# Side-chain changes in a minibinder against an OPI10 homolog

The starting design is a 93-residue helical minibinder, modelled against the Protein OPI10 homolog of Aedes aegypti. All structures and binding effects described here are computed predictions, not laboratory measurements.

Target sequence: MLNALGVICSGRLVQTDFQQISEVQYLINIPEADNVNHVVVFLTGTTPFAEGMAGAVYFSWPDPNAPPTWQFLGYISNSKPSAIFKISQLKKLDEMSNNSAVNVFGANLPISHIAQIGVSIEPESNLMQQTPATTTTDTYYQFGQKMVENFFNFVSSFSVTQSQMMPNPNEAFVPLSTVQTWFTNFQRRLQQNPSFWKS

Starting design: SEMAEHRNRSEIARKNIRKARRYLKKYEEMDSKDKEDYRDITKLLIEFVAFFLNQFVELGLPGVSYDPGISLEENIRRLESTAAFPEEFLKQN

Structure prediction before any mutation:
């Protein structure tokens, strides 16, 4: 299987140096992955998959303090020998955590900038049923955006100025600017990581 | 066979040139919020096609590479021009 798989990141030489880590699993490192938004994963044409088998493509942005978490991107096959995968939305959490005040004792544990692409040879029928991570992330983004817009528009439609308010000592109030600040911050967080709600 | 591999490489290149043109058209639409994604994908497809076309250099046919100093349209035109050589070679077997 040497040189049977390739990866292209835009502006770089083609990489074909996958390392076999099991009978069916292959791994390649993507250095300086912070500015890589899309990749092509493909069969070079030297060795096809066995009949009925396909290459499941996984992405990981390793945390140096935890085991890698692998996210399913999709698959390639003999009939679909190449695929373009968007990875930009899958790495934003690690970039955000890099700004923490972890440096209390003068030690800074740098976030890894080396992403990993894994290919696992599996039955194609099993892969056709799996949902890619980027599809789920896009769904979360669109749903979240629509729901908070609906909420903000609803709340804003009931706003009153201070001169219009009647005294009500048993009720709590908030300035509309507080809601607007939350809305703006929430949209920014959702754009950066549509899955932030899961933790 | 070796000739079957060359036919496959030429077919991959031709299919993905058409795909690159579709993404370039999407990039040129002024209203798309995904405009930078389309530009990135078009560039990536140009590089992908060039990889397969360059497999024919060992046969004495011309190569091609992505040139960031010219437009995406001009890069695709160069791919189309280069792809004609393997197509003619394969007709003659």
């Amino acid at each position: 299987m040497l040189n049977a798989l390739g990866v292209i990141c835009s502006g770089r030489l083609v990489q074909t140096d996958f390392q076999q880590i099991s009978e069916v699993q292959y791994l390649i490192n993507i250095p300086e992955a912070d500015n890589v938004n899309h990749v092509v994963v493909f069969l070079t044409g030297t060795t096809p998959f066995a009949e009925g088998m396909a290459g499941a493509v996984y992405f990981s942005w390793p945390d140096p303090n935890a085991p890698p978490t692998w996210q399913f991107l999709g698959y390639i096959s003999n009939s679909k020998p190449s695929a373009i995968f968007k990875i930009s939305q899958l790495k934003k959490l690690d970039e955000m955590s890099n700004n923490s005040a972890v440096n209390v004792f003068g030690a800074n544990l740098p976030i890894s900038h080396i992403a990993q692409i894994g290919v696992s040879i599996e039955p194609e029928s099993n892969l056709m049923q799996q949902t890619p991570a980027t599809t789920t992330t896009d769904t979360y983004y669109q749903f979240g955006q629509k729901m908070v817009e609906n909420f903000f528009n609803f709340v804003s439609s009931f706003s009153v100025t201070q001169s219009q308010m009647m005294p009500n000592p048993n009720e709590a109030f908030v300035p509309l600017s507080t809601v607007q600040t939350w809305f703006t911050n929430f949209q920014r967080r959702l754009q950066q990581n549509p899955s932030f709600w899961k933790s | 066979s070796e000739m079957a591999e060359h036919r496959n490489r030429s077919e991959i290149a031709r299919k993905n040139i058409r795909k690159a043109r579709r993404y370039l058209k999407k990039y040129e639409e002024m209203d798309s919020k995904d405009k930078e994604d389309y530009r990135d994908i078009t560039k990536l497809l140009i590089e992908f096609v060039a990889f397969f076309l360059n497999q024919f250099v060992e046969l004495g046919l011309p190569g091609v590479s992505y040139d960031p100093g010219i437009s995406l349209e001009e890069n695709i035109r160069r791919l189309e021009s280069t792809a004609a050589f393997p197509e003619e070679f394969l007709k003659q077997n």

The binder lays helix 2 across the target's strands and neighbouring loops. At one end, binder D37, D40 and I41 gather around target H38, with D37 also forming a salt bridge to target K86. In the middle, binder L44, L45 and F48 cover a largely nonpolar patch that includes target I8, V40 and I84, while binder E47 hydrogen-bonds to the backbone of target G11. At the other end, binder F51 and F52 rest against target F42.

Each trial changes the reference, meaning the best binder design up to that point.

Trial 1. K43I/R78I replaces a lysine that grazes target S10 and G11 and a helix 3 arginine with no lasting target contact. By the prediction, the pair probably improves binding, and it becomes the reference. I43 still only grazes the loop, and I78 makes no lasting contact. Nearby, binder D40 gains a backbone hydrogen bond to target S10, binder E47 meets target I8, and target I84 trades binder I41 for L44. Helix 2 may be settling more favorably, though neither change can be credited alone.

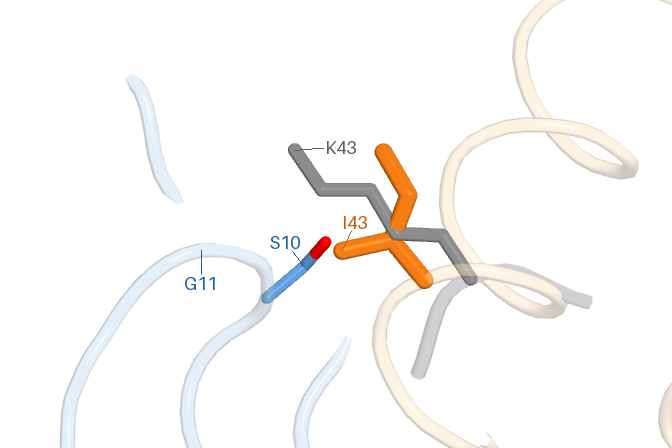
K43I beside target S10 and G11, with the old side chain gray, the new one orange and the target residues blue. These views use one predicted model apiece and draw its polar contacts as dashes; the text follows the consensus of the predictions, so the two can differ.

Trial 2. R9Y changes a helix 1 arginine that has no regular partner on the target. It is likely an improvement in predicted binding and is carried forward. The tyrosine brushes target T44 and G45. A flat ring may suit the exposed backbone around a glycine, but so light a contact explains the gain only in part.

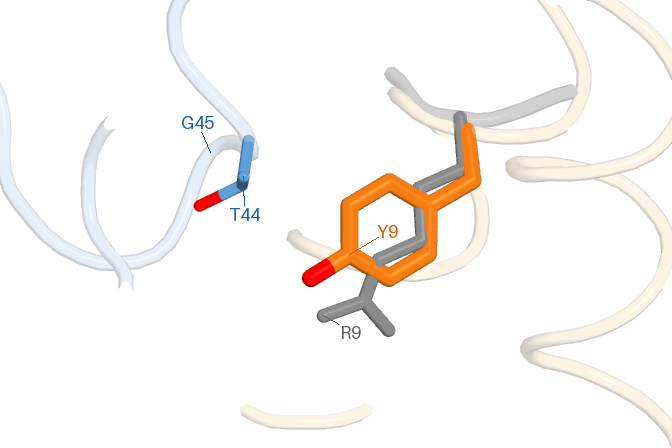
R9Y beside target T44 and G45.

Trial 3. E2I/E47Q removes two negative charges. Binder E2 has no lasting contact, while E47 lies against target I8 and G11 and hydrogen-bonds to the backbone of G11 and R12. The variant's modelled engagement with the target likely remains steady, and the reference stays. Q47 keeps the same contacts, suggesting that this loop needs a hydrogen-bonding partner but not a charge. Binder I2 stays out of the interface.

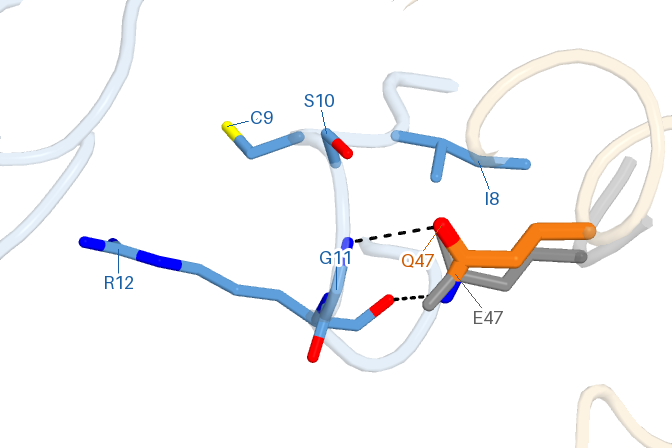
E47Q with target I8, C9, S10, G11 and R12.

Trial 4. F52Y adds a hydroxyl to a ring resting on target F42. With F52Y, the binder is predicted to be on par with the reference, so the change is not kept. The tyrosine retains target F42, reaches T44 and hydrogen-bonds to the backbone of L43 and T44. These bonds may only repay the cost of displacing water from the same groups.

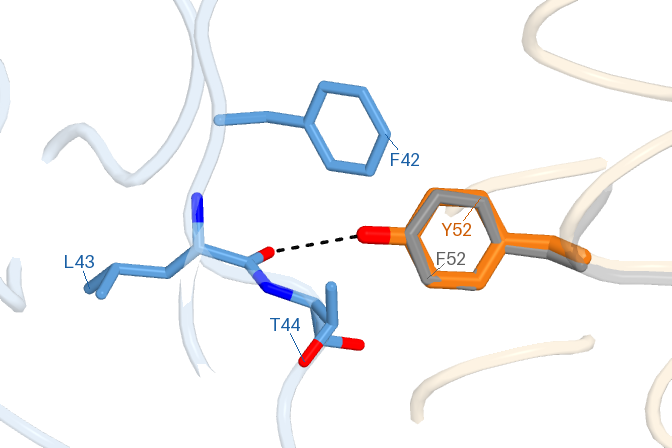
F52Y with target F42, L43 and T44.

Trial 5. L44N/F48V alters the middle of helix 2. The leucine touches target I8, C9, S10, H38, V39, V40 and I84, and the phenylalanine covers target I8, V40, F42 and S82. I'd call the pair a heavy loser for predicted binding, and it is dropped. The binder can no longer be placed reliably. A polar amide and a shorter side chain plausibly leave the nonpolar patch poorly covered, but this trial cannot divide the blame.

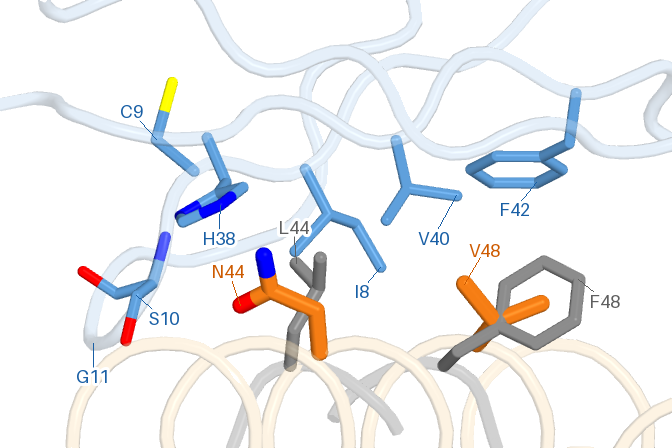
L44N/F48V with target residues including I8, H38, V40 and F42.

Trial 6. F48L/F52N replaces two rings that share target F42, the first also touching target I8, V40 and S82. This probably makes no difference to computed binding, and the reference stands. L48 keeps only target F42, and N52 has no lasting contact. Meanwhile, binder Y9 settles on target G45 and hydrogen-bonds to the backbone of target T44, which may offset the lost packing.

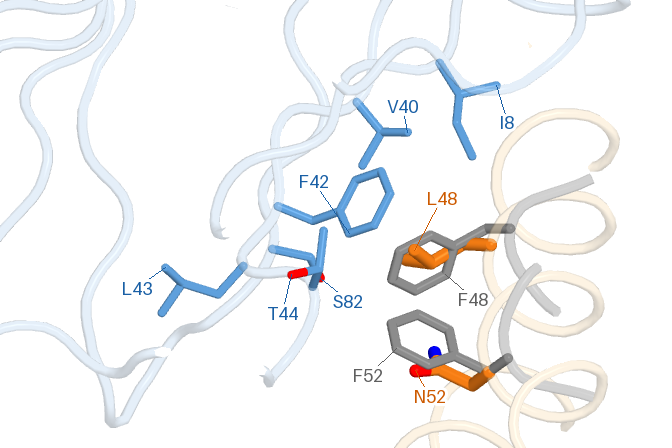
F48L/F52N with target I8, V40, F42, L43, T44 and S82.

Trial 7. F48L alone replaces the ring lying over target I8, V40, F42 and S82. In the model it is likely a wash, and it is not adopted. The leucine touches target I8 and F42, while binder Y9 again leans on target G45. A medium-sized nonpolar side chain appears sufficient at position 48.

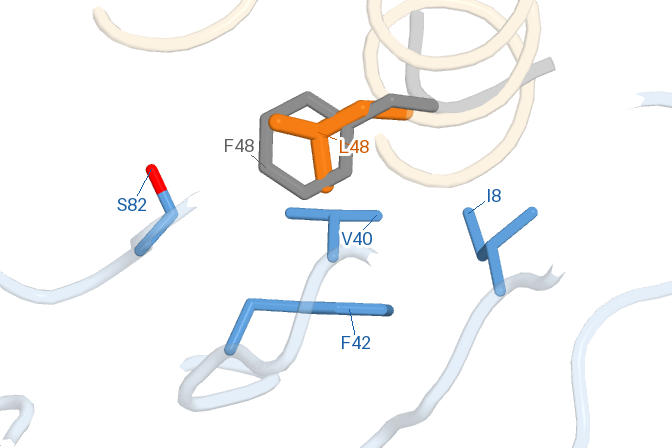
F48L with target I8, V40, F42 and S82.

Trial 8. F51M puts a flexible chain in place of the ring against target V14, F42 and T44. The variant's predicted engagement likely fades sharply, so F51 stays. Methionine reaches target I8, V14 and F42 but not T44, and binder D40 loses hydrogen bonds to target S10 and H38. A rigid, broad ring may hold the whole helix in position in a way that methionine, although nonpolar, cannot.

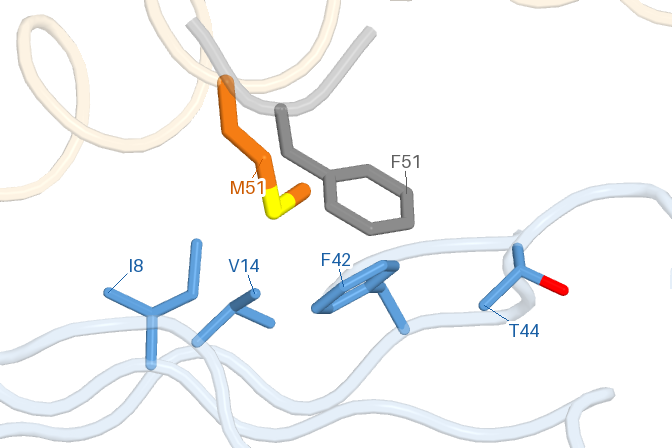
F51M with target I8, V14, F42 and T44.

Trial 9. Y9H exchanges the tyrosine that brushes target T44 and G45 for a smaller ring. The resulting binder is expected to be about level with the reference, which keeps Y9. Histidine hydrogen-bonds to the backbone of target T44, and binder F52 also reaches that threonine. Either polar aromatic side chain seems to suit this loop.

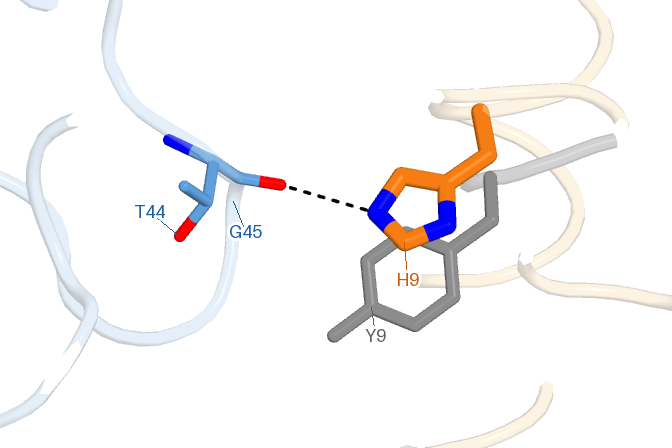
Y9H beside target T44 and G45.

Trial 10. I41H/F51Y changes an isoleucine against target H38 and I84, along with the ring on target V14, F42 and T44. I'd call it a loser for modelled binding by a wide margin, and it is set aside. Both new residues keep those partners, and H41 adds a hydrogen bond to target H38. However, binder D40 loses its bonds to target S10, and binder L44 leaves target I84. Burying polar groups against nonpolar surface may be costly at either position, or at both.

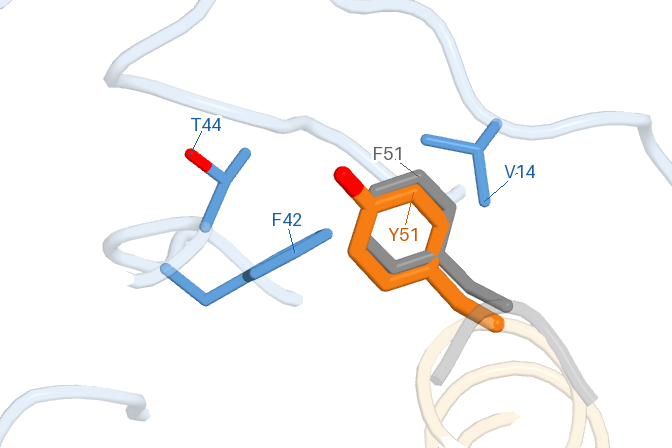
F51Y with target V14, F42 and T44.

Trial 11. D37Y/D40S replaces two aspartates lying against target H38. The first pairs with target K86, and the second hydrogen-bonds to target S10 and H38. The changes probably impair predicted binding severely and are not kept. No dependable binding arrangement emerges. Tyrosine cannot form the salt bridge and serine has less reach than aspartate, so the helix may have lost a polar anchor.

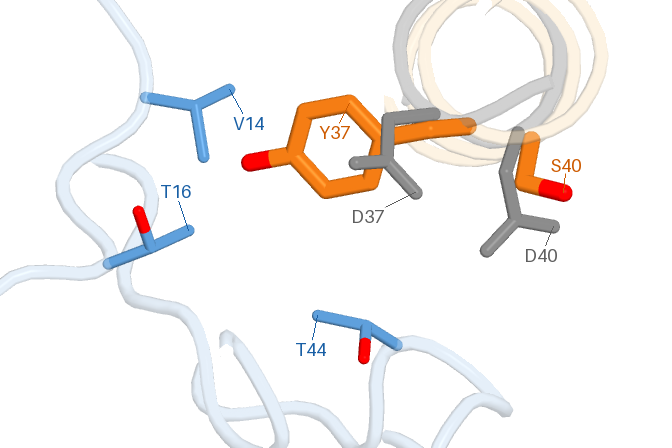
D37Y/D40S, with the old binder laid onto the new pose and target V14, T16 and T44 drawn.

Trial 12. Y9L/F52Q removes the ring skimming target T44 and G45 and another on target F42. This is likely a large setback in computed binding, and the reference holds. Neither new residue keeps in touch with the target, and binder F51 loses target T44. Since position 52 accepts asparagine in trial 6, suspicion falls on Y9L or on losing both rings together, though neither change is tested alone.

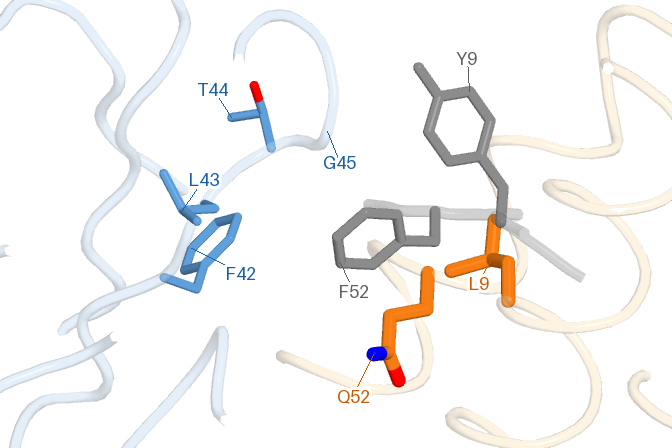
Y9L/F52Q with target F42, L43, T44 and G45.

Trial 13. L44Y enlarges the leucine seated among target I8, C9, S10, H38, V39, V40 and I84. The variant's engagement is predicted to fall steeply, so L44 stays. The model finds no trustworthy placement for the binder. Together with trial 5, this suggests a snug site that fits leucine and has little tolerance for extra bulk or polarity.

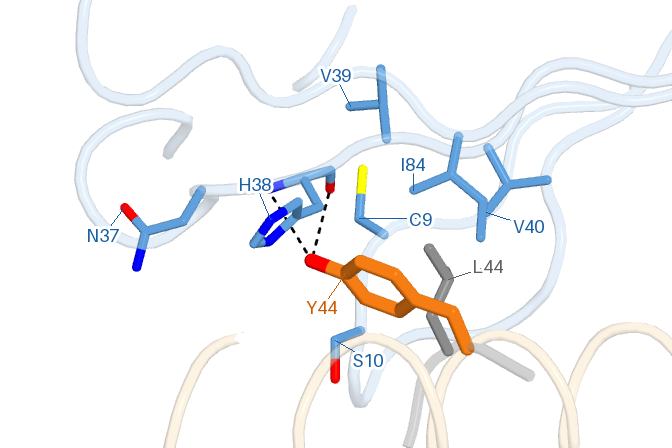
L44Y with target C9, S10, N37, H38, V39, V40 and I84.

Trial 14. D37L/L45Y replaces the aspartate that meets target H38 and K86 and the leucine on target I84. The pair is predicted to make a far poorer binder than the reference and is discarded. The binder now sits differently: L37 meets target L2 and T44, while Y45 touches target I8 and V14 and hydrogen-bonds to the target backbone at R12 and V14. Losing the salt bridge, crowding target I84, or both may disfavor the original placement.

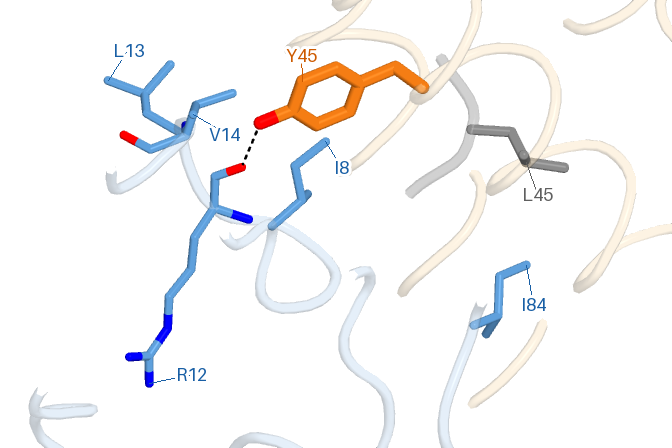
L45Y with target I8, R12, L13, V14 and I84.

Trial 15. D40E lengthens the acid that hydrogen-bonds to target S10 and H38. I'd call it a narrow loser for predicted binding, and D40 is retained. Glutamate keeps target H38 and the backbone bond to S10, but trades the other S10 bond for one to target N37. Binder K33 also comes near the like-charged target K146. The shorter acid seems to fit a little better.

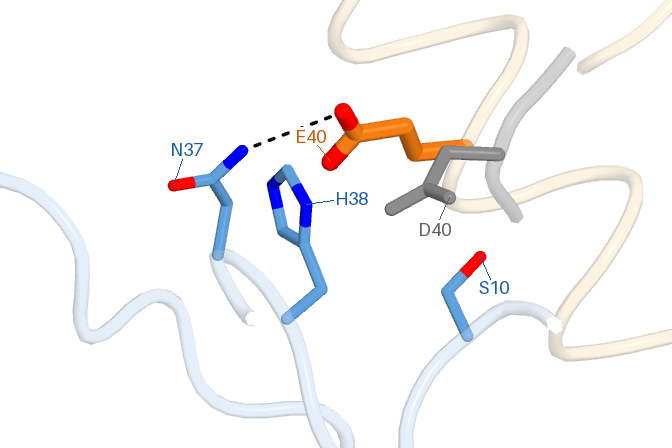
D40E with target S10, N37 and H38.

Trial 16. E5R/E47Q changes a helix 1 glutamate that grazes target G45 and the glutamate that meets target I8, G11 and R12. The pair probably improves modelled binding slightly and becomes the reference. R5 still only grazes target G45, and Q47 preserves the packing and the bonds to the target backbone, so contacts do not explain the gain. The neutral result with E47Q in trial 3 hints at a role for E5R, but does not isolate it.

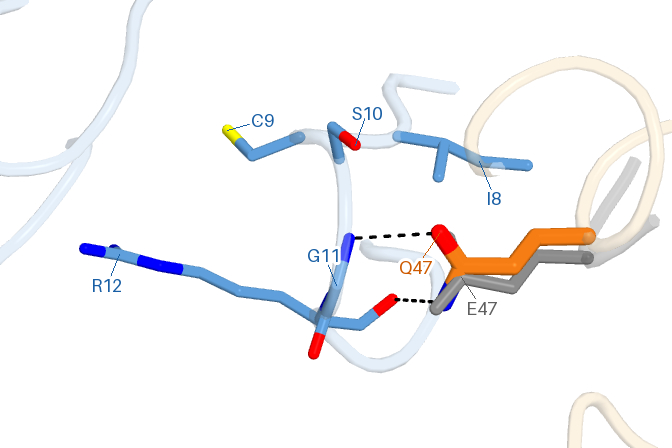
E47Q beside target I8, C9, S10, G11 and R12.

Trial 17. F48L, now alongside binder R5 and Q47, replaces the ring over target I8, V40, F42 and S82. It is likely a wash for predicted binding, and F48 stays. The leucine holds only target F42. Elsewhere, binder D40 loses its bonds to target S10, while binder I43 meets that serine and binder K33 reaches target Q191. These shifts may roughly cancel.

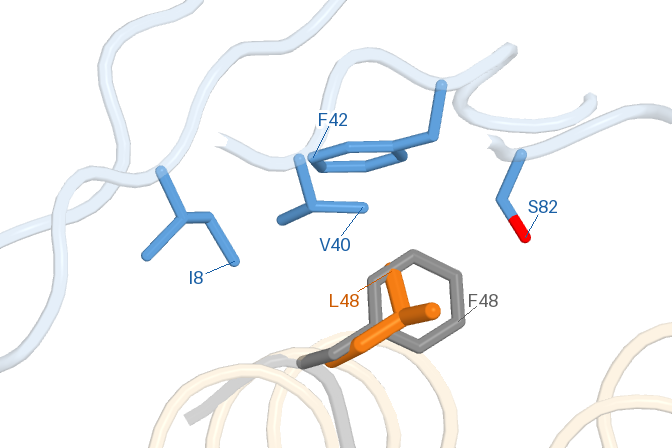
F48L beside target I8, V40, F42 and S82.

The best design overall comes from trial 16 and carries E5R/R9Y/K43I/E47Q/R78I. It is predicted to bind far better than the start, and its interface is modelled with confidence.

Final design: SEMARHRNYSEIARKNIRKARRYLKKYEEMDSKDKEDYRDITILLIQFVAFFLNQFVELGLPGVSYDPGISLEENIRILESTAAFPEEFLKQN

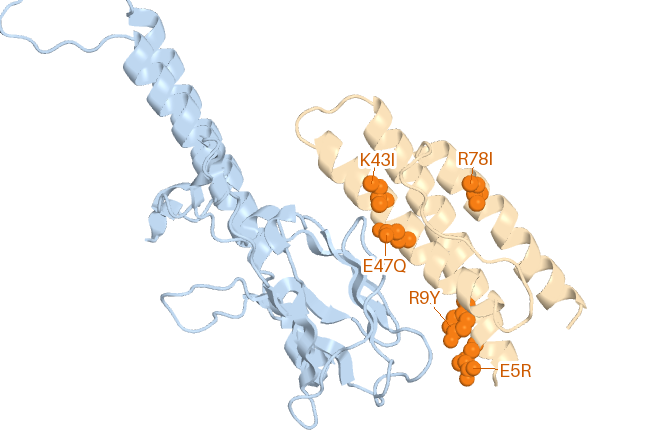
The whole final complex, with the target pale blue, the binder pale orange and the side chains that differ from the start as orange spheres.

For this target, the predictions favor a helix with a closely fitted nonpolar face and a polar anchor at one end. Binder position 44 is best served by leucine, among target I8, V40 and I84, and position 51 by phenylalanine, against target V14 and F42. Aspartates at binder 37 and 40 suit target K86, H38 and S10, while binder I41 and L45 cover target I84. The evidence for positions 37, 41 and 45 comes only from paired changes.

Around this core, the predictions favor tyrosine or histidine at binder position 9, isoleucines at 43 and 78 taken together, and, slightly, R5 with Q47. They allow glutamate or glutamine at 47, phenylalanine or leucine at 48, and some latitude at 52. They argue against a bulky or polar residue at 44, methionine at 51, added polarity at 41 and 51 together, and D37L combined with L45Y. They also disfavor removing both anchoring aspartates, or the rings at 9 and 52 at once.